Client: How does a nanobody grip a patch where greasy side chains lie among charged and polar ones? The target is universal stress protein F from Shimia.

Target sequence: MYQHILVPVSFDEDHHTTAALVVAGQLATQGVRVTLLHVMQQVPKYAVNYIPAGFQDEARRAIEVSLETLGAELPHANGVVIEGPVGKSILKWAEANDVDCIVVASHRPSVQDYILGSTATHVARHARCAVHLVR

Starting nanobody: QVQLVESGGGLVQAGGSLRLSCAASGYTSSIKASGWFRQAPGKEREGVAAMLLGIDNPLYADSVKGRFTISRDKGKNTVYLQMDSLKPEDTATYYCAASRRFSLNVANFQWGQGTQVTVSS

Folding the sequences together gives this model.
């Protein structure tokens, strides 16, 4: 079915990444790659002096460890951390790495409805591959 | 929106210890990042320690590693900064910060009013 499934992980969502990983595991057949991707927000230049040297690198490494743990039950899963605008970075990485399905968690509606739609909507609207929205 | 109130500042001699507390109220379940920042007179505010929710490893500025410990009591919605082996250069106003985003971008932070820490020789 698919050869490379991408699962964006935001940590901002009330929904658990677990549901997206279960779906990715069900879609993955033998030999299918699964990539768990987190996009870190870039630090704007006016804030650079507030951030101690090494904070962003330490955060990146800690997030990488968390992603590897989340994907540990999937046989061909790995974690990747990149920096940039969330939706655009997901799509750019997916295209550059021959991703043929993106499994994205759909945020349950809350007082923060604006957050719910932005990443999932952007991915669904602009992806050049299959998109699976998980509730 | 959350409200943050710091406490535990004061005057201490070099080599001493203080424990700062930051009590959060309001929509505290939405907090995804917490941290401590400090600002000495005439200096820019700088990060001291931070936690990202869901990530086990706290983050520290090099200048405080091994001396300061950030921790959280989930039951009390309180973040602490344990400060040991204090030095005169640690003298500053200490601010608690929290974010509803999983991010260290300070533009997303809500800030407390600050608590003074003074370390004398």
């Amino acid at each position: 079915m698919y050869q490379h499934i991408l699962v964006p992980v935001s940590f901002d969502e009330d929904h658990h990444t677990t549901a997206a990983l279960v779906v990715a595991g069900q879609l993955a057949t033998q030999g299918v790659r699964v990539t768990l991707l987190h996009v870190m927000q870039q630090v704007p230049k006016y804030a650079v002096n507030y951030i101690p040297a090494g904070f962003q690198d330490e955060a990146r490494r800690a997030i990488e460890v968390s992603l590897e743990t989340l994907g540990a039950e999937l046989p061909h899963a790995n974690g990747v951390v990149i920096e940039g605008p969330v939706g655009k970075s997901i799509l750019k990485w997916a295209e550059a790495n021959d991703v043929d399905c993106i499994v994205v968690a759909s945020h349950r509606p809350s007082v923060q409805d604006y957050i719910l739609g932005s990443t999932a909507t952007h991915v669904a609207r602009h992806a050049r591959c299959a998109v699976h929205l998980v509730r | 929106q959350v409200q943050l109130v710091e406490s535990g500042g004061g005057l201490v001699q070099a080599g001493g210890s203080l424990r700062l507390s930051c009590a959060a109220s309001g929509y505290t379940s939405s907090i995804k990042a917490s941290g401590w920042f400090r600002q000495a007179p005439g200096k820019e505010r700088e990060g001291v320690a931070a936690m990202l929710l869901g990530i086990d490893n706290p983050l520290y500025a090099d200048s405080v590693k091994g001396r300061f410990t950030i921790s959280r009591d989930k039951g009390k919605n309180t973040v602490y900064l344990q400060m040991d082996s204090l030095k005169p250069e640690d003298t500053a106003t200490y601010y608690c910060a929290a974010s509803r985003r999983f991010s260290l971008n300070v533009a997303n932070f809500q800030w407390g009013q600050g608590t003074q820490v003074t370390v004398s020789s």

Consultant: It has to cover the grease without burying polar groups unpaired. The site combines target Phe11, Tyr50, Phe55 and Ile63 with Asp12, Gln41 and Glu58. All structures and binding effects here are predicted from modelled interfaces, not measured. Numbering is sequential along each chain, not an antibody scheme. Every swap is in the binder, and each mutant is compared with the template, the best design so far.

Client: Consider Phe102 to Ile with Asn105 to His, in CDR3. Phe102 rests against target Phe11, His38 and Ile63, and Asn105 against target Gln41 and Pro44. Does this raise, lower or preserve binding?

Consultant: It lowers predicted binding sharply, and no reliable pose emerges. Isoleucine may fill the ring's space poorly, though histidine could also be responsible.

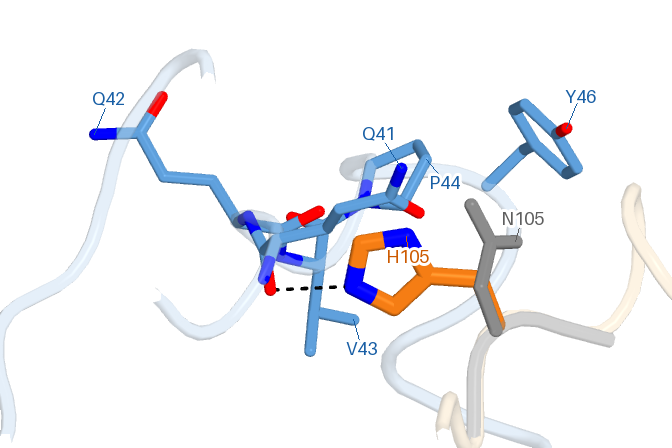
Asn105 to His near target Gln41 and Pro44, with the old side chain gray, the new one orange and target residues blue. Only one of the repeated predictions is pictured each time, with dashes for its possible hydrogen bonds; a bond that most other predictions lack is treated as absent in the text.

Client: What happens if we go with Ile55 to Tyr and Asn108 to Leu? Ile55, in CDR2, touches target Phe11, Ala62 and Ile63; Asn108, in CDR3, hydrogen-bonds to target Gln41.

Consultant: Predicted binding gets much weaker, with no dependable placement. Leucine's side chain cannot hydrogen-bond, and tyrosine may crowd the hydrophobic patch.

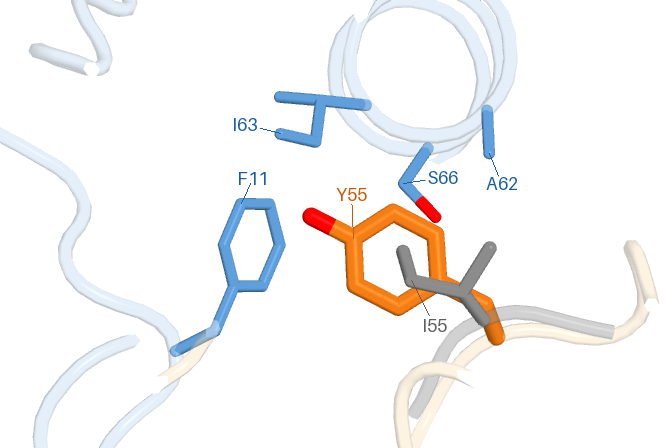
Ile55 to Tyr beside target Phe11, Ala62, Ile63 and Ser66.

Client: What happens when the binder carries Ile55 to Tyr with Ser103 to Leu? Ser103, in CDR3, lies against target Gln41 and hydrogen-bonds to it.

Consultant: Binding probably deteriorates badly; the model finds no convincing arrangement. Tyr55 is the shared suspect, but this mutant also gives up a hydroxyl suited to glutamine's amide.

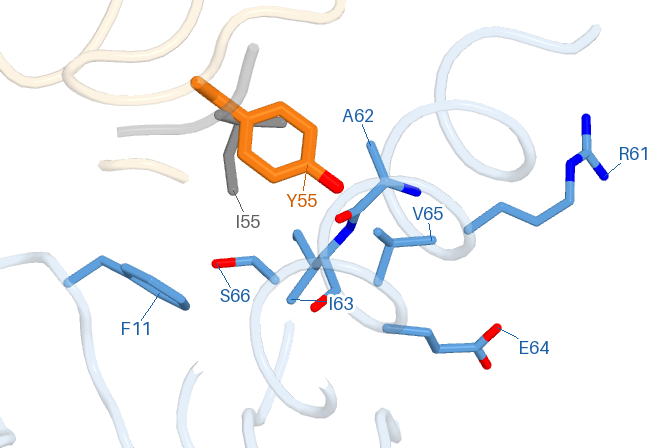
Ile55 to Tyr, overlaid on the template's pose, near target Phe11, Ala62 and Ile63.

Client: With Ile55 to Leu and Phe102 to Leu, both at positions touching target Phe11 and Ile63, is binding tightened or loosened?

Consultant: Greatly loosened, by the look of the prediction, and the pose is uncertain. Both remain hydrophobic, so I suspect shape matters here as well as greasiness.

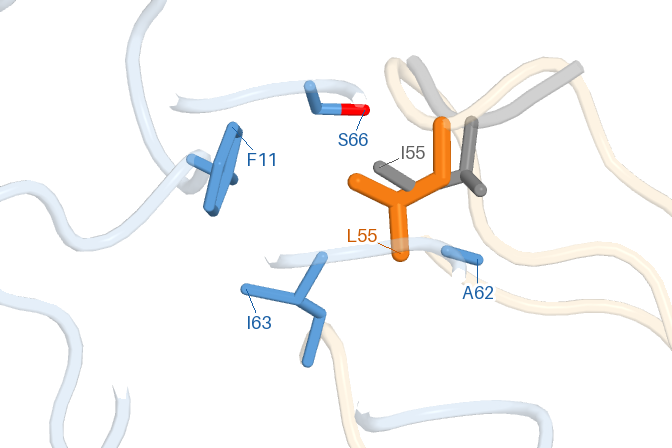
Ile55 to Leu beside target Phe11, Ala62 and Ile63.

Client: Statement: Ala50 to Arg with Ser103 to Arg would impair recognition. Ala50, in CDR2, only grazes target Phe55, while Ser103 bonds to target Gln41. True?

Consultant: True, predicted recognition is severely impaired, with no trustworthy pose. Long, charged side chains may not fit where such small ones sat.

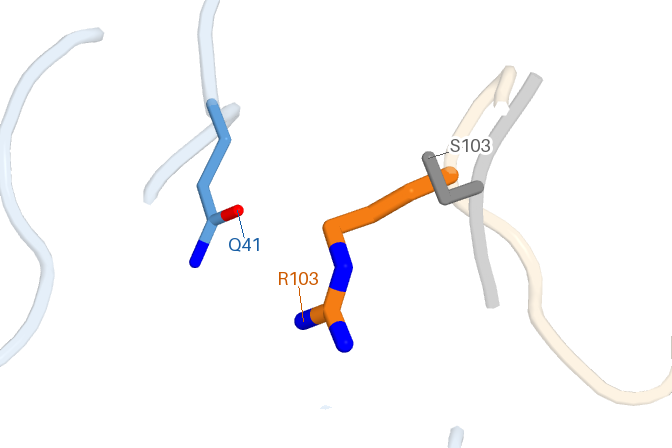
Ser103 to Arg beside target Gln41.

Client: Evaluate Leu59 to Phe with Ser103 to Val: better, worse or equivalent? Leu59, in CDR2, lies along target Phe55, Glu58 and Ala59; Ser103 partners target Gln41.

Consultant: A far worse binder in the prediction, without a settled pose. The ring may be too bulky against that helix, or valine's lack of a hydroxyl may be the trouble.

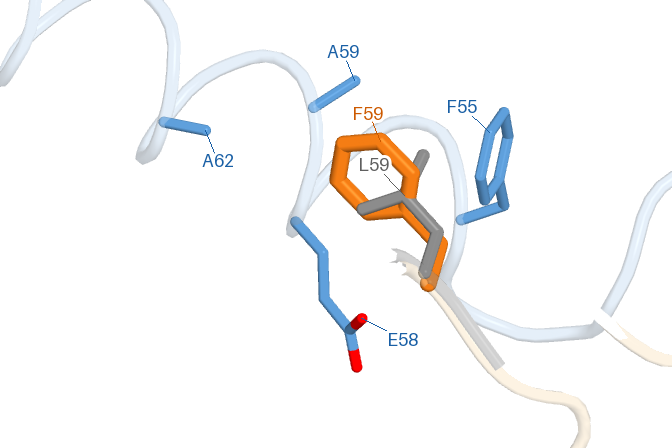
Leu59 to Phe near target Phe55, Glu58 and Ala59.

Client: Consider Leu52 to Ile with Leu104 to Tyr. Leu52, in CDR2, brushes target Ala59; Leu104, in CDR3, touches target Phe55. Is binding raised, lowered or preserved?

Consultant: Lowered, in the model. Ile52 meets target Phe55, Glu58 and Ala59, and Tyr104 reaches target Val43, Ile51 and Phe55, but the pose shifts. Binder Asn57 gains a hydrogen bond to target Glu58, while binder Ile55 trades target Phe11 and Ile63 for Arg61, and binder Arg45 leaves target Tyr50. The new contacts apparently don't repay those losses.

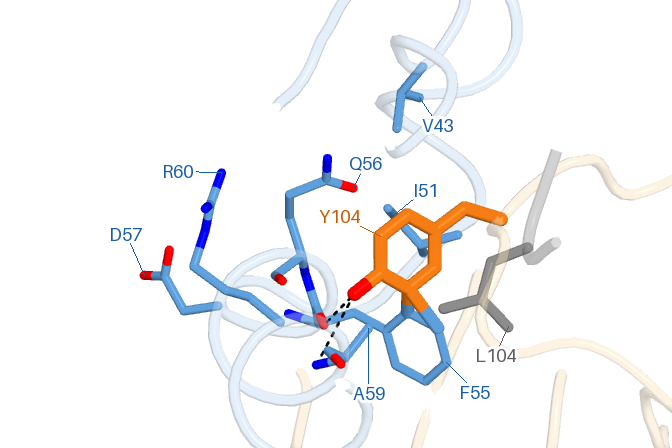
Leu104 to Tyr among target Val43, Ile51 and Phe55.

Client: What if we go with Gly54 to Ala and Leu59 to Ile? Gly54, in CDR2, scarcely reaches target Ser66; Leu59 covers target Phe55, Glu58 and Ala59.

Consultant: Predicted binding improves, so this becomes the template. Ala54 touches target Phe11, and Ile59 keeps leucine's partners. Binder Leu52 also gains target Ile63, and binder Ile55 gains target Ser66. The added methyl may fill a gap or steady the loop, though neither swap is isolated.

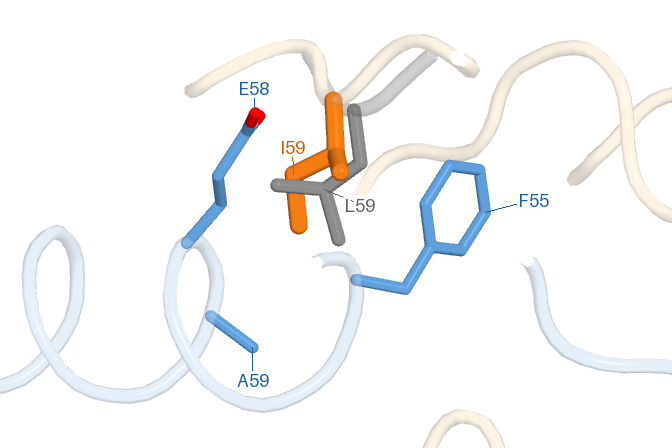
Leu59 to Ile against target Phe55, Glu58 and Ala59.

Client: What happens when the binder carries Lys32 to Tyr and Arg101 to Ile? Lys32, in CDR1, sits against target Asp12; Arg101, in CDR3, skims target Gln41.

Consultant: Binding probably deteriorates steeply, and no credible pose appears. Both swaps remove positive charge, which may matter near the target's acidic loop.

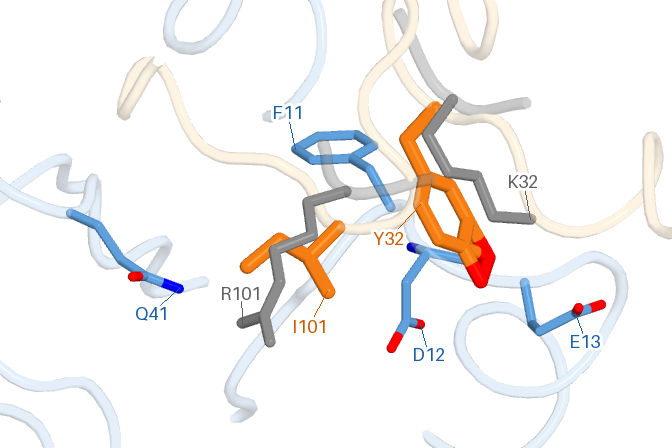
Lys32 to Tyr and Arg101 to Ile near target Asp12, Glu13 and Gln41.

Client: With Phe102 to Trp and Asn105 to Glu, is binding tightened or loosened? Phe102 still meets target Phe11, His38 and Ile63, and Asn105 touches target Pro44.

Consultant: Much looser, as predicted here, with no firm placement. Tryptophan could overfill the space, or glutamate could bring an unpaired charge into the interface.

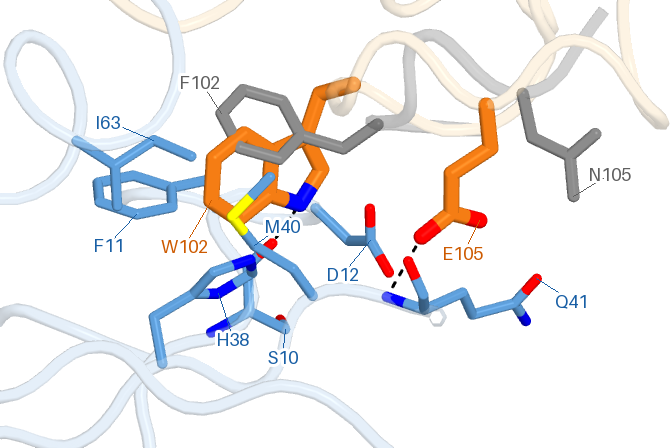
Phe102 to Trp and Asn105 to Glu near target Phe11, His38, Gln41 and Ile63.

Client: Statement: Lys32 to Tyr with Asn57 to Val would impair recognition. Lys32 adjoins target Asp12, and Asn57, in CDR2, adjoins target Ala62. True?

Consultant: True, modelled recognition suffers heavily. Both replacements keep those neighbours, but binder Ser103 loses its hydrogen bond to target Gln41. Both Tyr32 mutants fare badly, suggesting that aspartate prefers a positive neighbour, without proving it.

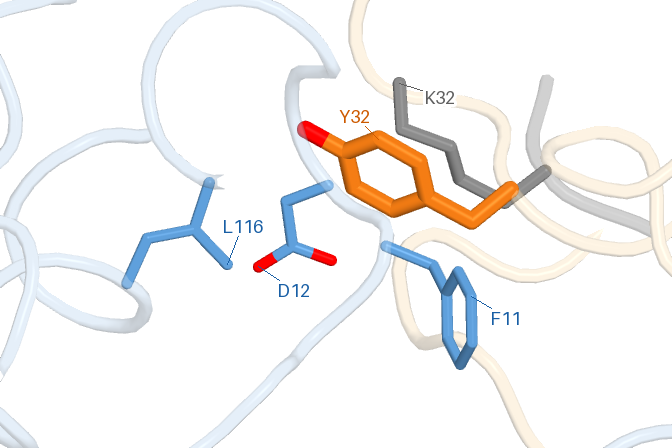
Lys32 to Tyr near target Phe11 and Asp12.

Client: Evaluate Asn57 to Tyr with Ile59 back to Leu: better, worse or equivalent? Asn57 touches target Ala62; Ile59 touches target Phe55, Glu58 and Ala59.

Consultant: A better binder by prediction, and the new template, with Ala54 retained. Tyr57 lies across target Glu58 and Ala62 and hydrogen-bonds to the glutamate, while Leu59 keeps target Phe55 and Glu58. Binder Phe37 picks up target Tyr50, though binder Leu52 leaves target Ile63 and binder Lys65 loses its salt bridge to target Glu58. The ring plausibly covers the helix better.

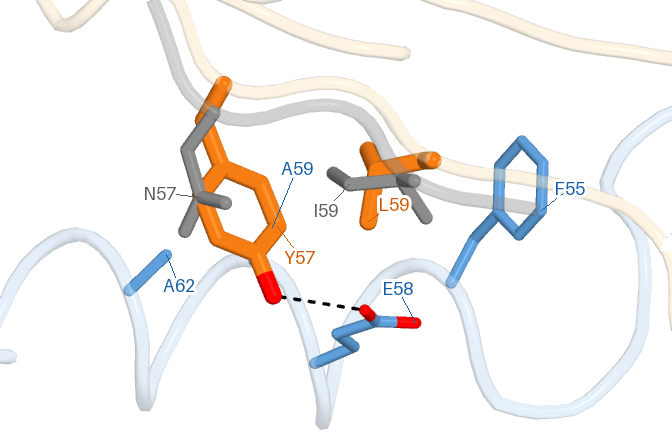
Ile59 to Leu and Asn57 to Tyr along target Phe55, Glu58, Ala59 and Ala62.

Client: Consider Leu59 to Trp with Phe102 to Leu. Leu59 meets target Phe55 and Glu58; Phe102 meets target Phe11, His38 and Ile63. Is binding raised, lowered or preserved?

Consultant: Lowered drastically in the model, with the pose unresolved. Either could explain it: aromatics at binder position 59 and replacements of Phe102 have so far appeared only in poor mutants.

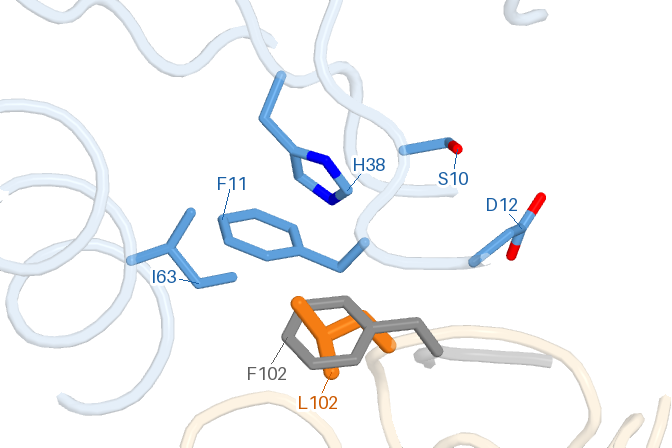
Phe102 to Leu near target Phe11, His38 and Ile63.

Client: What if we go with Leu52 to Phe and Ser103 to Thr? Leu52 hardly touches target Ala59; Ser103 hydrogen-bonds to target Gln41.

Consultant: Predicted binding gets weaker. Phe52 settles against target Ala59, but Thr103 only grazes target Gln41, and binder Ile55 loses target Ile63. Perhaps the larger ring displaces its neighbours.

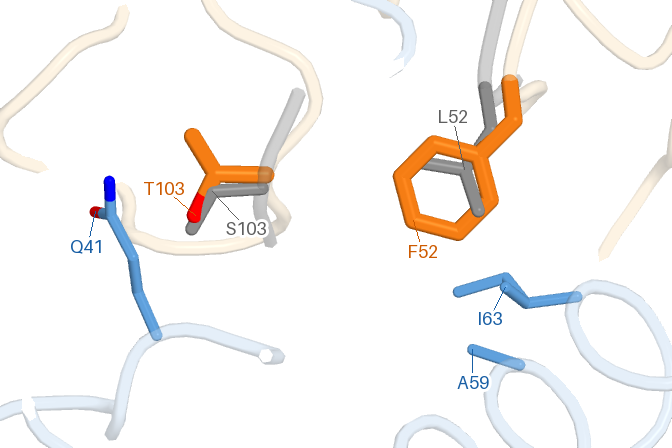
Leu52 to Phe and Ser103 to Thr with target Gln41, Ala59 and Ile63.

Client: What happens when the binder carries Tyr57 to Phe and Pro58 to Asn, in CDR2? Tyr57 covers target Glu58 and Ala62, bonding to the glutamate, which Pro58 just brushes.

Consultant: Binding probably stays level, so the template stands. Phe57 keeps the packing without the hydrogen bond, and Asn58 makes no lasting contact. Binder Leu52 gains target Ala59, and binder Lys65 regains its salt bridge to target Glu58. The hydroxyl looks dispensable, possibly because lysine compensates.

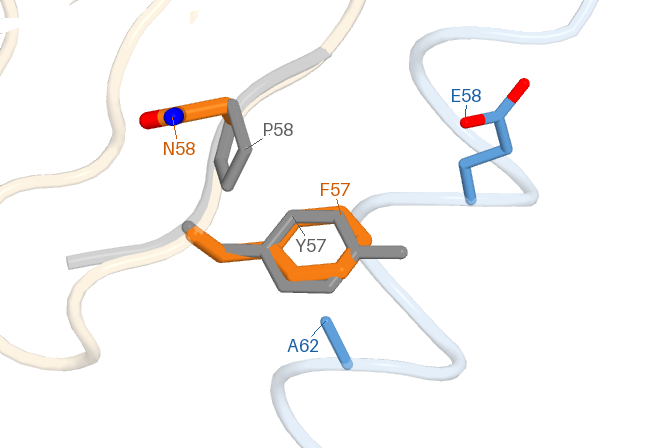
Tyr57 to Phe and Pro58 to Asn near target Glu58 and Ala62.

Client: With Ala33 to Val and Ser103 to Thr, is binding tightened or loosened? Ala33, in CDR1, has no steady target contact; Ser103 bonds to target Gln41.

Consultant: Tightened, by the look of the prediction, and both swaps are kept. Thr103 hydrogen-bonds to target Gln41 and nestles against it, while binder Leu52 gains target Ala59. Val33 stays off the target, so contacts don't explain its role. Threonine also featured in the weaker Phe52 mutant, so its value seems to depend on context.

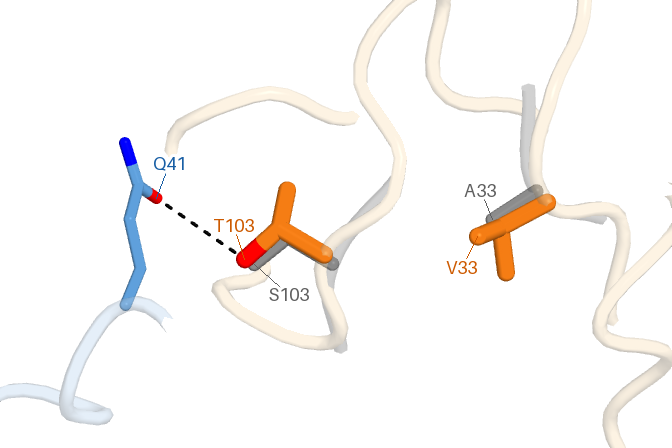
Ser103 to Thr and Ala33 to Val, with target Gln41.

Client: Which design is best overall?

Consultant: That one, carrying Ala33 to Val, Gly54 to Ala, Asn57 to Tyr and Ser103 to Thr. Its predicted binding is far better than the starting design's, and its modelled interface is confident.

Final sequence: QVQLVESGGGLVQAGGSLRLSCAASGYTSSIKVSGWFRQAPGKEREGVAAMLLAIDYPLYADSVKGRFTISRDKGKNTVYLQMDSLKPEDTATYYCAASRRFTLNVANFQWGQGTQVTVSS

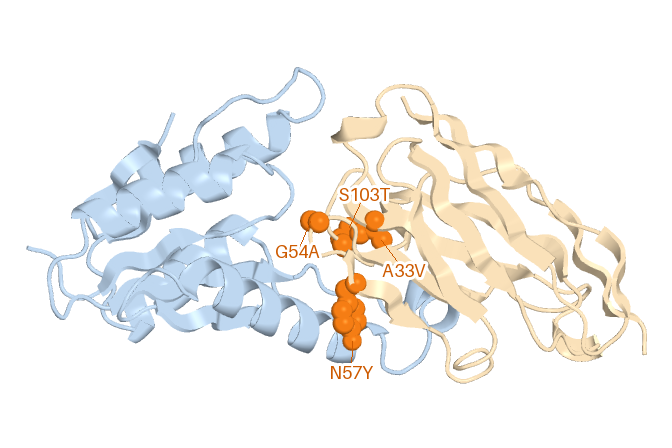
The final complex, target pale blue and binder pale orange, with side chains that differ from the start as orange spheres.

Client: So what does this target want?

Consultant: The predictions favor closely fitted hydrophobic groups around target Phe11 and Ile63: binder Phe102, Ile55 and Ala54. Along the target helix, they favor Leu or Ile at binder position 59 near target Phe55, and an aromatic ring at 57 over target Glu58 and Ala62. Target Gln41 suits small polar partners, namely Thr or Ser at binder position 103, plus Asn105 and Asn108. Binder Lys32 stays beside target Asp12, while target Tyr50 is held by binder Phe37, Val106 and a backbone hydrogen bond from Gly47.

They disfavor replacing binder Phe102, Ile55 or Lys32, putting rings at 52, 59 or 104, and giving 103 a purely greasy or long, charged side chain. Since every swap came with a partner, those warnings about single positions remain inferences.